Side-chain changes in a minibinder against a PIN domain protein

The target, a PIN domain-containing protein from Gammaproteobacteria, is represented by this sequence: MLLVEGLSPIVIADTSVLINFLAIGRMDLIKRHSCRFLITDHVRQEITEHYQEQFSRLKEALEQGILEEISVIDPEEVETFAKLTKLESFGNGECACIAVALHRSYTLAIDDKKAIKQARLSCPTISIVTTEDLMVSMIKSGLITVNEADAIKNEWASSHKFKLKIHSFSDLI

The starting design is a 69-residue minibinder: QSPEEIIEEYIEDVERHVDRYRKRLERLAKNAESLEEFEEQVETATRQFQAVLDYLKEAYGRELEEELQ

The two are predicted to dock like this:
């Protein structure tokens, strides 16, 4: 899909997707990606409190402009955020990311299937990418090879409790 | 829905968001590396929390007004 000339798509990223790249020290991939990546202050806080090993990498990414932080204050976004928090299965980061993506028409980066289902119920045409989708996009754009992506997949499975169902990213290309 | 039920729901929503905000502040206090960082992050969290309270007041106020007419 050709992007709008002179503009990159904007991606608002949930904690689970972001931590996958922080955990393996590969924010260089996010930096080189054609999209702009945003997080909410809720996502920053979740990483700070629950993933302290990655805290310095997160701060560095924010300082270098690899990630940009925003907050949910716009009245329509606040309404959506508040309504989503009534659903017991969603954390603040997920609620904030969905609210932003819905009302700003950003691409939502999120892996949680229940959150994806809820986002699509709220907006059937919402653009959603998973960690897996981001990796495929990086392979197709030449940022990494299939072999490098498979090595990352194996590291996720063996060291970070994140297992994709595919055998190799060659299955998705 | 009765006025009493609307007020109960409002209070429950406020309490839930107060609890979420309190937890956010506790985490910020534990993790801040400087006074400046703490103050900036608390300001952001507080602005968002106030925006949520303003929304709840307006939304439930409209429901209550409709039931009292």
């Amino acid at each position: 899909m050709l992007l709008v000339e002179g503009l990159s798509p904007i991606v608002i990223a949930d904690t689970s997707v972001l931590i996958n790249f922080l955990a393996i020290g590969r924010m260089d991939l996010i930096k080189r990606h054609s999209c702009r990546f945003l997080i909410t202050d809720h996502v920053r806080q979740e990483i700070t409190e629950h993933y302290q090993e990655q805290f310095s990498r997160l701060k560095e990414a924010l300082e270098q402009g690899i990630l940009e932080e925003i907050s949910v204050i716009d009245p329509e976004e606040v309404e959506t955020f508040a309504k989503l928090t009534k659903l017991e299965s969603f954390g603040n980061g997920e609620c904030a990311c969905i609210a932003v993506a819905l009302h700003r028409s950003y691409t939502l980066a999120i892996d949680d299937k229940k959150a994806i289902k809820q986002a699509r119920l709220s907006c059937p045409t919402i653009s959603i990418v998973t960690t897996e989708d981001l990796m495929v996009s990086m392979i197709k754009s030449g940022l990494i090879t299939v072999n490098e992506a498979d090595a990352i997949k194996n590291e996720w499975a063996s060291s970070h409790k994140f297992k994709l169902k595919i055998h190799s990213f060659s299955d998705l290309i | 829905q009765s006025p009493e039920e609307i007020i109960e729901e409002y209070i429950e929503d406020v309490e839930r968001h107060v609890d979420r905000y309190r937890k956010r502040l506790e985490r910020l206090a534990k993790n801040a590396e400087s006074l400046e960082e703490f103050e900036e992050q608390v300001e952001t969290a507080t602005r968002q929390f106030q925006a949520v309270l303003d929304y709840l007041k307006e939304a439930y106020g409209r429901e209550l007004e409709e039931e009292l007419q």

The binder's two helices lie across a mostly helical site. Target residues D41 to E49 form a largely polar region, with F55 and K59 nearby, while V78 to K86 mix hydrophobic and charged side chains. Every structure and effect reported here is computed rather than measured.

The first candidate is R20->Q/T44->R/R47->Y. Binder R20 touches target T85 and N92, T44 rests on target D41, and R47 on target I73. The predicted interaction suffers. Q20 only grazes N92, and the new arginine pairs with target E69 but approaches target R44. Lost contact or repulsion could be responsible.

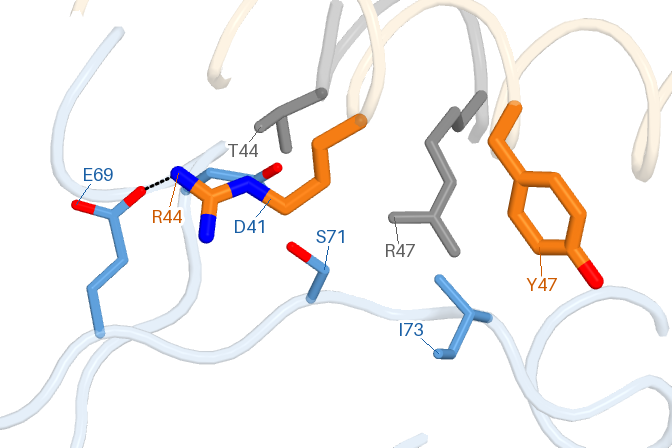
T44->R/R47->Y is shown near target D41, E69, S71 and I73, with old side chains gray, new ones orange and target residues blue. Each close-up shows one of several predicted models, with close polar atoms joined by dashes; the text follows the consensus of the predictions, so the two can differ.

R16->E/A51->Y replaces an arginine that hydrogen-bonds to target T85 and lies against K86, and an alanine that skims target I73 and V78. The pair weakens predicted binding. Y51 gains packing there, but E16 scarcely reaches T85, a loss that may outweigh the gain.

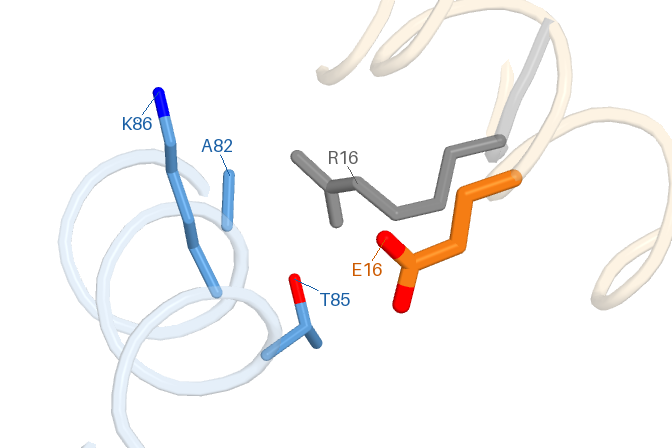
R16->E is shown with target A82, T85 and K86.

D13->F/V52->I alters an aspartate salt-bridged to target K86 and a valine against target V78 and F81. The variant probably binds far less strongly. No reliable bound arrangement emerges, so the missing salt bridge is only a possible cause.

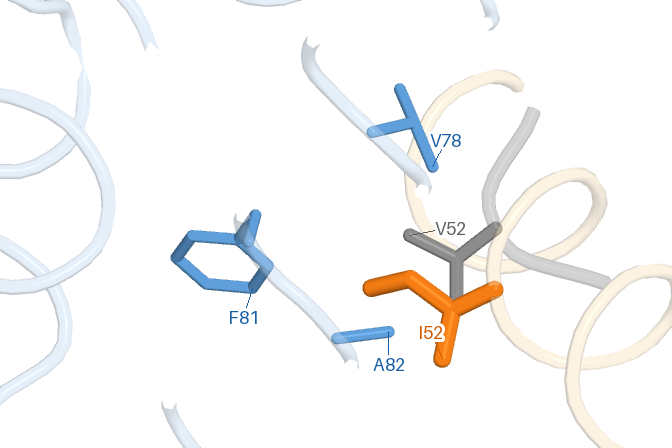
V52->I appears beside target V78, F81 and A82.

R20->Q/Y60->R again replaces the arginine touching target T85 and N92, along with a tyrosine at the edge of target K86. Per the model, affinity probably falls. Q20 makes little contact, R60 brings positive charge near K86, and binder D13 loses its salt bridge. Either change could contribute.

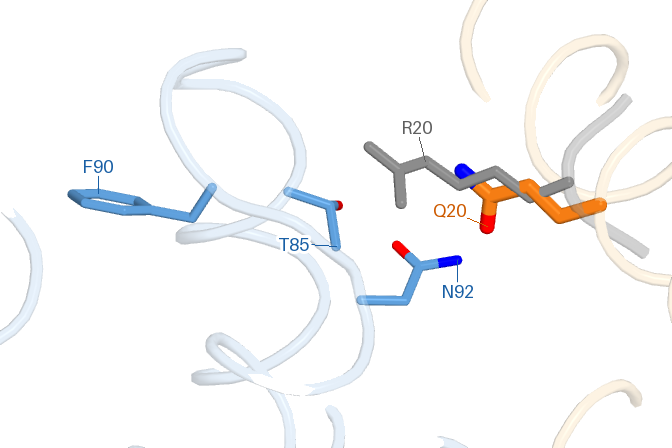
R20->Q is drawn with target T85, F90 and N92.

R20->E/Y55->D changes the same arginine and a tyrosine covering target V78, E79 and A82. The modelled interaction suffers greatly, and the binder cannot be placed with confidence. Plausibly, aspartate both gives up the ring's packing and repels E79.

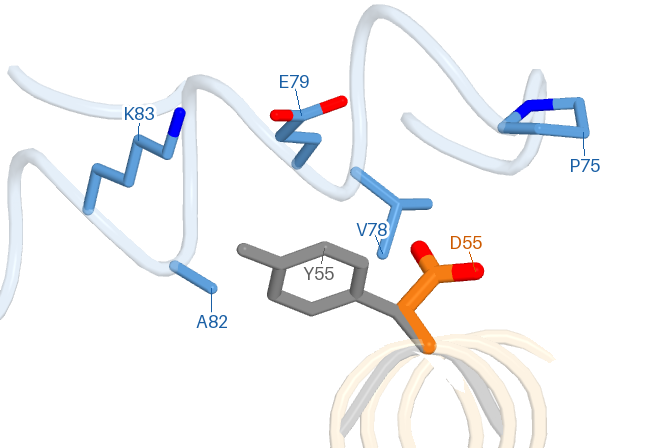
Y55->D is overlaid on the starting design near target V78, E79 and A82.

H17->F/E37->N/V52->I changes the residues touching, respectively, target T85, K59, and the V78 and F81 pair. It strengthens predicted binding and becomes the working design. F17 settles on target A82, I52 keeps the valine's partners, and N37 has no lasting contact. Added hydrophobic bulk may help, though no change is isolated. Since I52 is tolerated here, D13->F looks the likelier cause of the earlier loss.

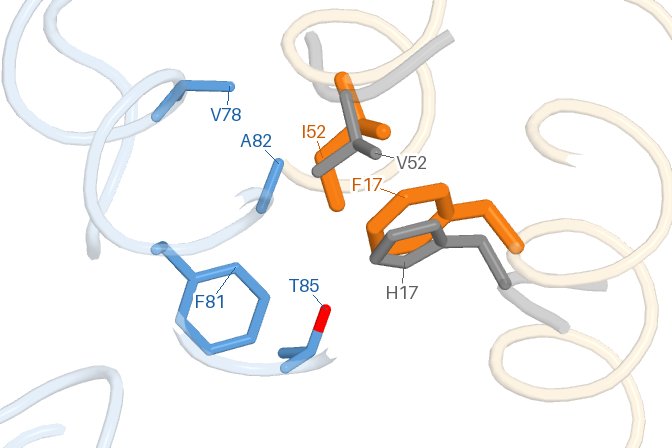
H17->F/V52->I is shown with target V78, F81, A82 and T85.

R24->Y/A51->S replaces an arginine that pairs with target D41, lies on H42 and hydrogen-bonds to Q45, and an alanine now against target I73. The variant is expected to bind far less strongly. Its placement is uncertain, but tyrosine presumably cannot reproduce the arginine's polar network.

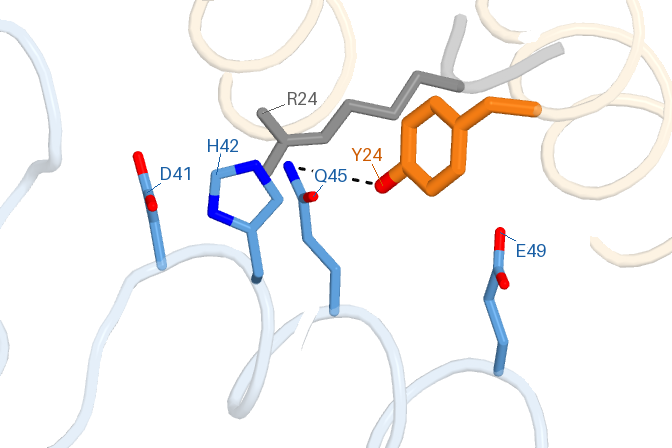
R24->Y appears among target D41, H42, Q45 and E49.

In F17->N/E36->Y/Q48->L, the outgoing phenylalanine rests on target A82, the glutamate pairs with target K59, and the glutamine hydrogen-bonds to target H42. Per the model, affinity probably drops sharply. Without a dependable structure, contacts cannot show which change matters.

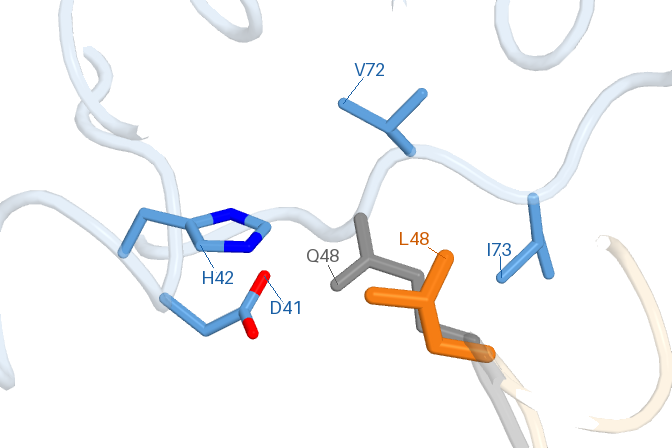
Q48->L is overlaid on the working design near target D41, H42, V72 and I73.

R16->F/R27->S removes two arginines. The first hydrogen-bonds to target T85 but lies against the positive K86, and the second touches target E49. The predicted interaction benefits, and both changes are carried forward. F16 spreads over target T85, K86 and E88, while S27 hydrogen-bonds to E49. The ring may relieve repulsion while supplying the packing that glutamate lacks at this position.

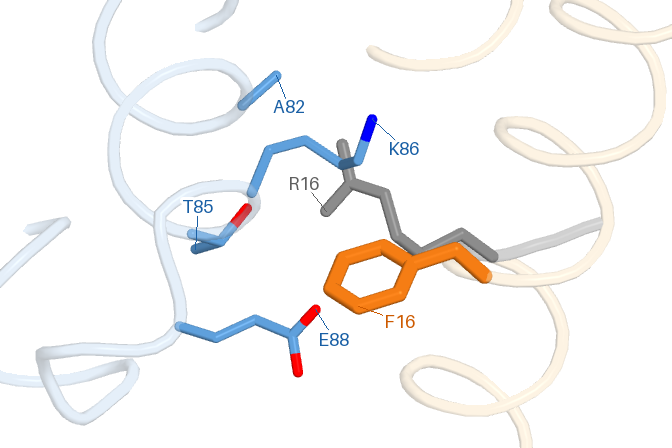
R16->F is drawn with target A82, T85, K86 and E88.

R20->H/T44->K replaces an arginine hydrogen-bonded to target N92 and a threonine that now only brushes target D41 and S71. It strengthens modelled binding and becomes the working design. H20 keeps the hydrogen bond and fits against target F81 and N92. K44 forms a salt bridge with target E69, despite the nearby target R44. Either gain could explain the result.

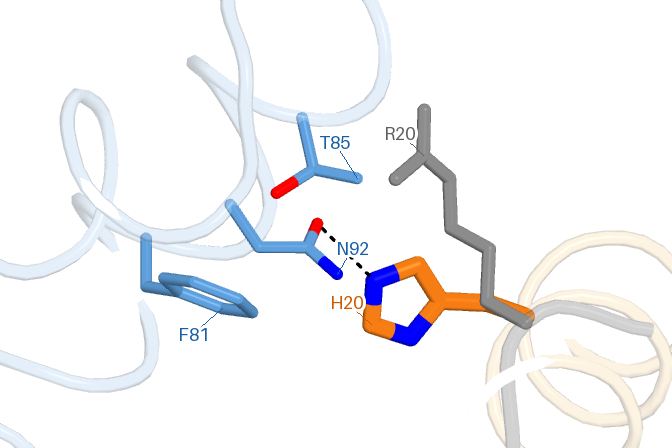
R20->H is shown with target F81, T85 and N92.

E26->R/L28->Y changes a glutamate with no persistent target contact and a leucine lying on target Q45. The variant is predicted to bind less strongly. R26 also lacks a partner, while Y28 keeps the Q45 packing and adds a hydrogen bond. These contacts do not explain the decline.

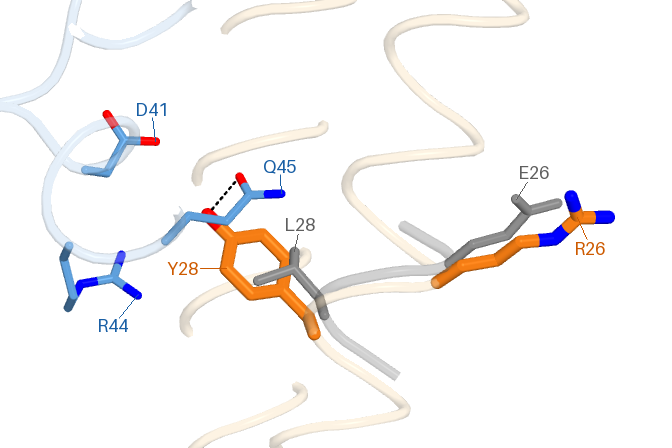
E26->R/L28->Y appears with target D41, R44 and Q45.

E40->A/Q48->L replaces another unengaged glutamate, and a glutamine that touches target F81 and hydrogen-bonds to target H42 and the V72 backbone. Per the model, affinity probably stays about the same, and neither change is kept. L48 nestles against target V72, V78 and F81, apparently trading hydrogen bonds for hydrophobic contact. This suggests that F17->N or E36->Y drives the loss in the earlier L48 candidate, although the backgrounds differ.

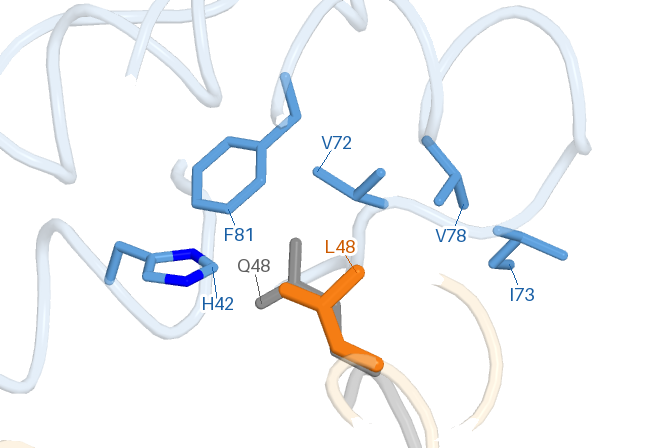
Q48->L is drawn among target H42, V72, I73, V78 and F81.

L28->Y/N31->F puts rings in place of residues resting on target Q45 and T48. The computed interaction suffers. Y28 still meets Q45, and F31 reaches target T48, E49 and Q52, but binder R24 loses its backbone hydrogen bond to Q45. Both Y28 candidates fare worse, hinting that tyrosine fits poorly here.

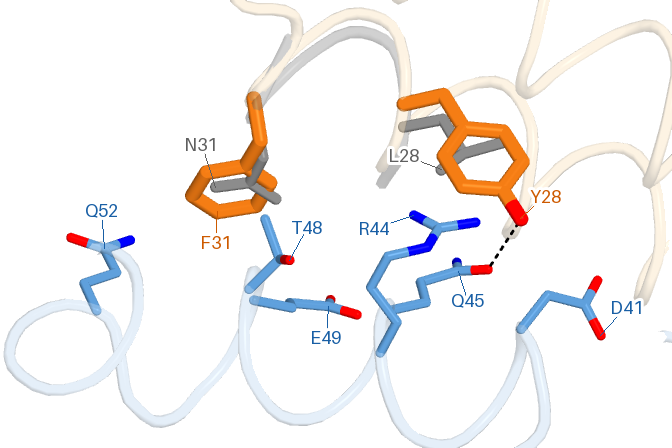
L28->Y/N31->F is shown near target Q45, T48, E49 and Q52.

H20->Y/L28->V/E33->K alters the histidine on target F81 and N92, the leucine on target Q45, and a loop glutamate that touches target F55 and pairs with K59. It weakens predicted binding. Y20 hydrogen-bonds to target H42 instead of N92, V28 hardly reaches Q45, and K33 retains F55 but loses the salt bridge. Each loss may play a part.

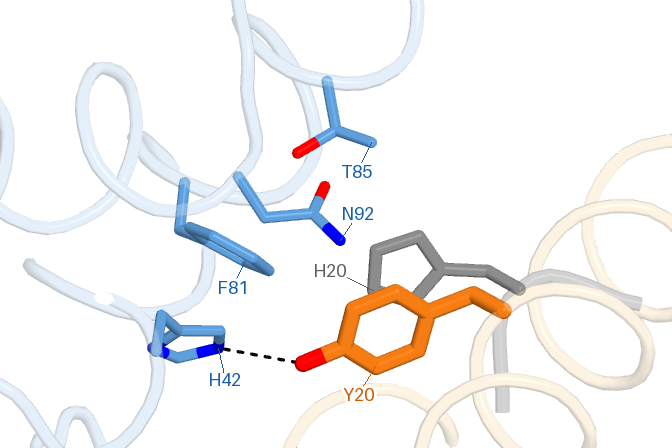
H20->Y appears with target H42, F81, T85 and N92.

F16->W/E33->D/R47->Q changes the ring on target T85, K86 and E88, the same loop glutamate, and an arginine that just reaches target I73. The variant is expected to bind far less strongly. No trustworthy placement results, so an oversized ring or a shortened reach to target K59 remains conjecture.

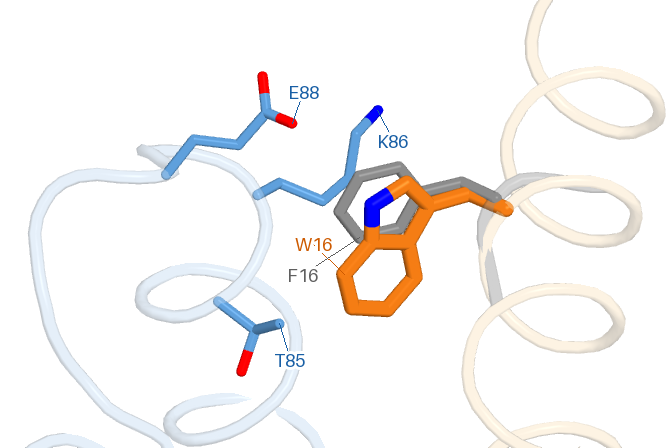
F16->W is overlaid on the working design beside target T85, K86 and E88.

The best design overall carries R16->F/H17->F/R20->H/R27->S/E37->N/T44->K/V52->I. Its interface is confidently modelled, and it is predicted to bind far more strongly than the starting design.

Its sequence is: QSPEEIIEEYIEDVEFFVDHYRKRLESLAKNAESLENFEEQVEKATRQFQAILDYLKEAYGRELEEELQ

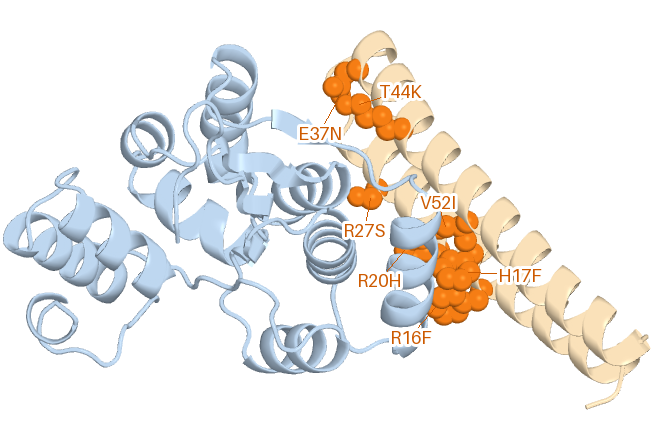
The final complex shows the target in pale blue and the binder in pale orange, with side chains that differ from the start as orange spheres.

The predictions favor hydrophobic cover for the target helix spanning V78 to K86: phenylalanine at binder positions 16 and 17, alanine at 51, isoleucine at 52 and tyrosine at 55. Alongside these, they favor an acid at 13 for target K86, and histidine at 20 to meet target F81 while hydrogen-bonding to N92.

Elsewhere they mostly favor matched polar partners: binder R24 for target D41 and Q45, S27 for target E49, E33 for target K59, Q41 for target R44, and K44 for target E69. Leucine suits binder position 28, while 48 appears to accept glutamine or leucine.

They disfavor variants that remove binder D13, F17, R24, E33 or Y55, or that carry glutamate or tryptophan at 16, glutamine, glutamate or tyrosine at 20, tyrosine or valine at 28, or added positive charge beside target K86. Because every candidate combines changes, each of these single-position preferences remains an inference.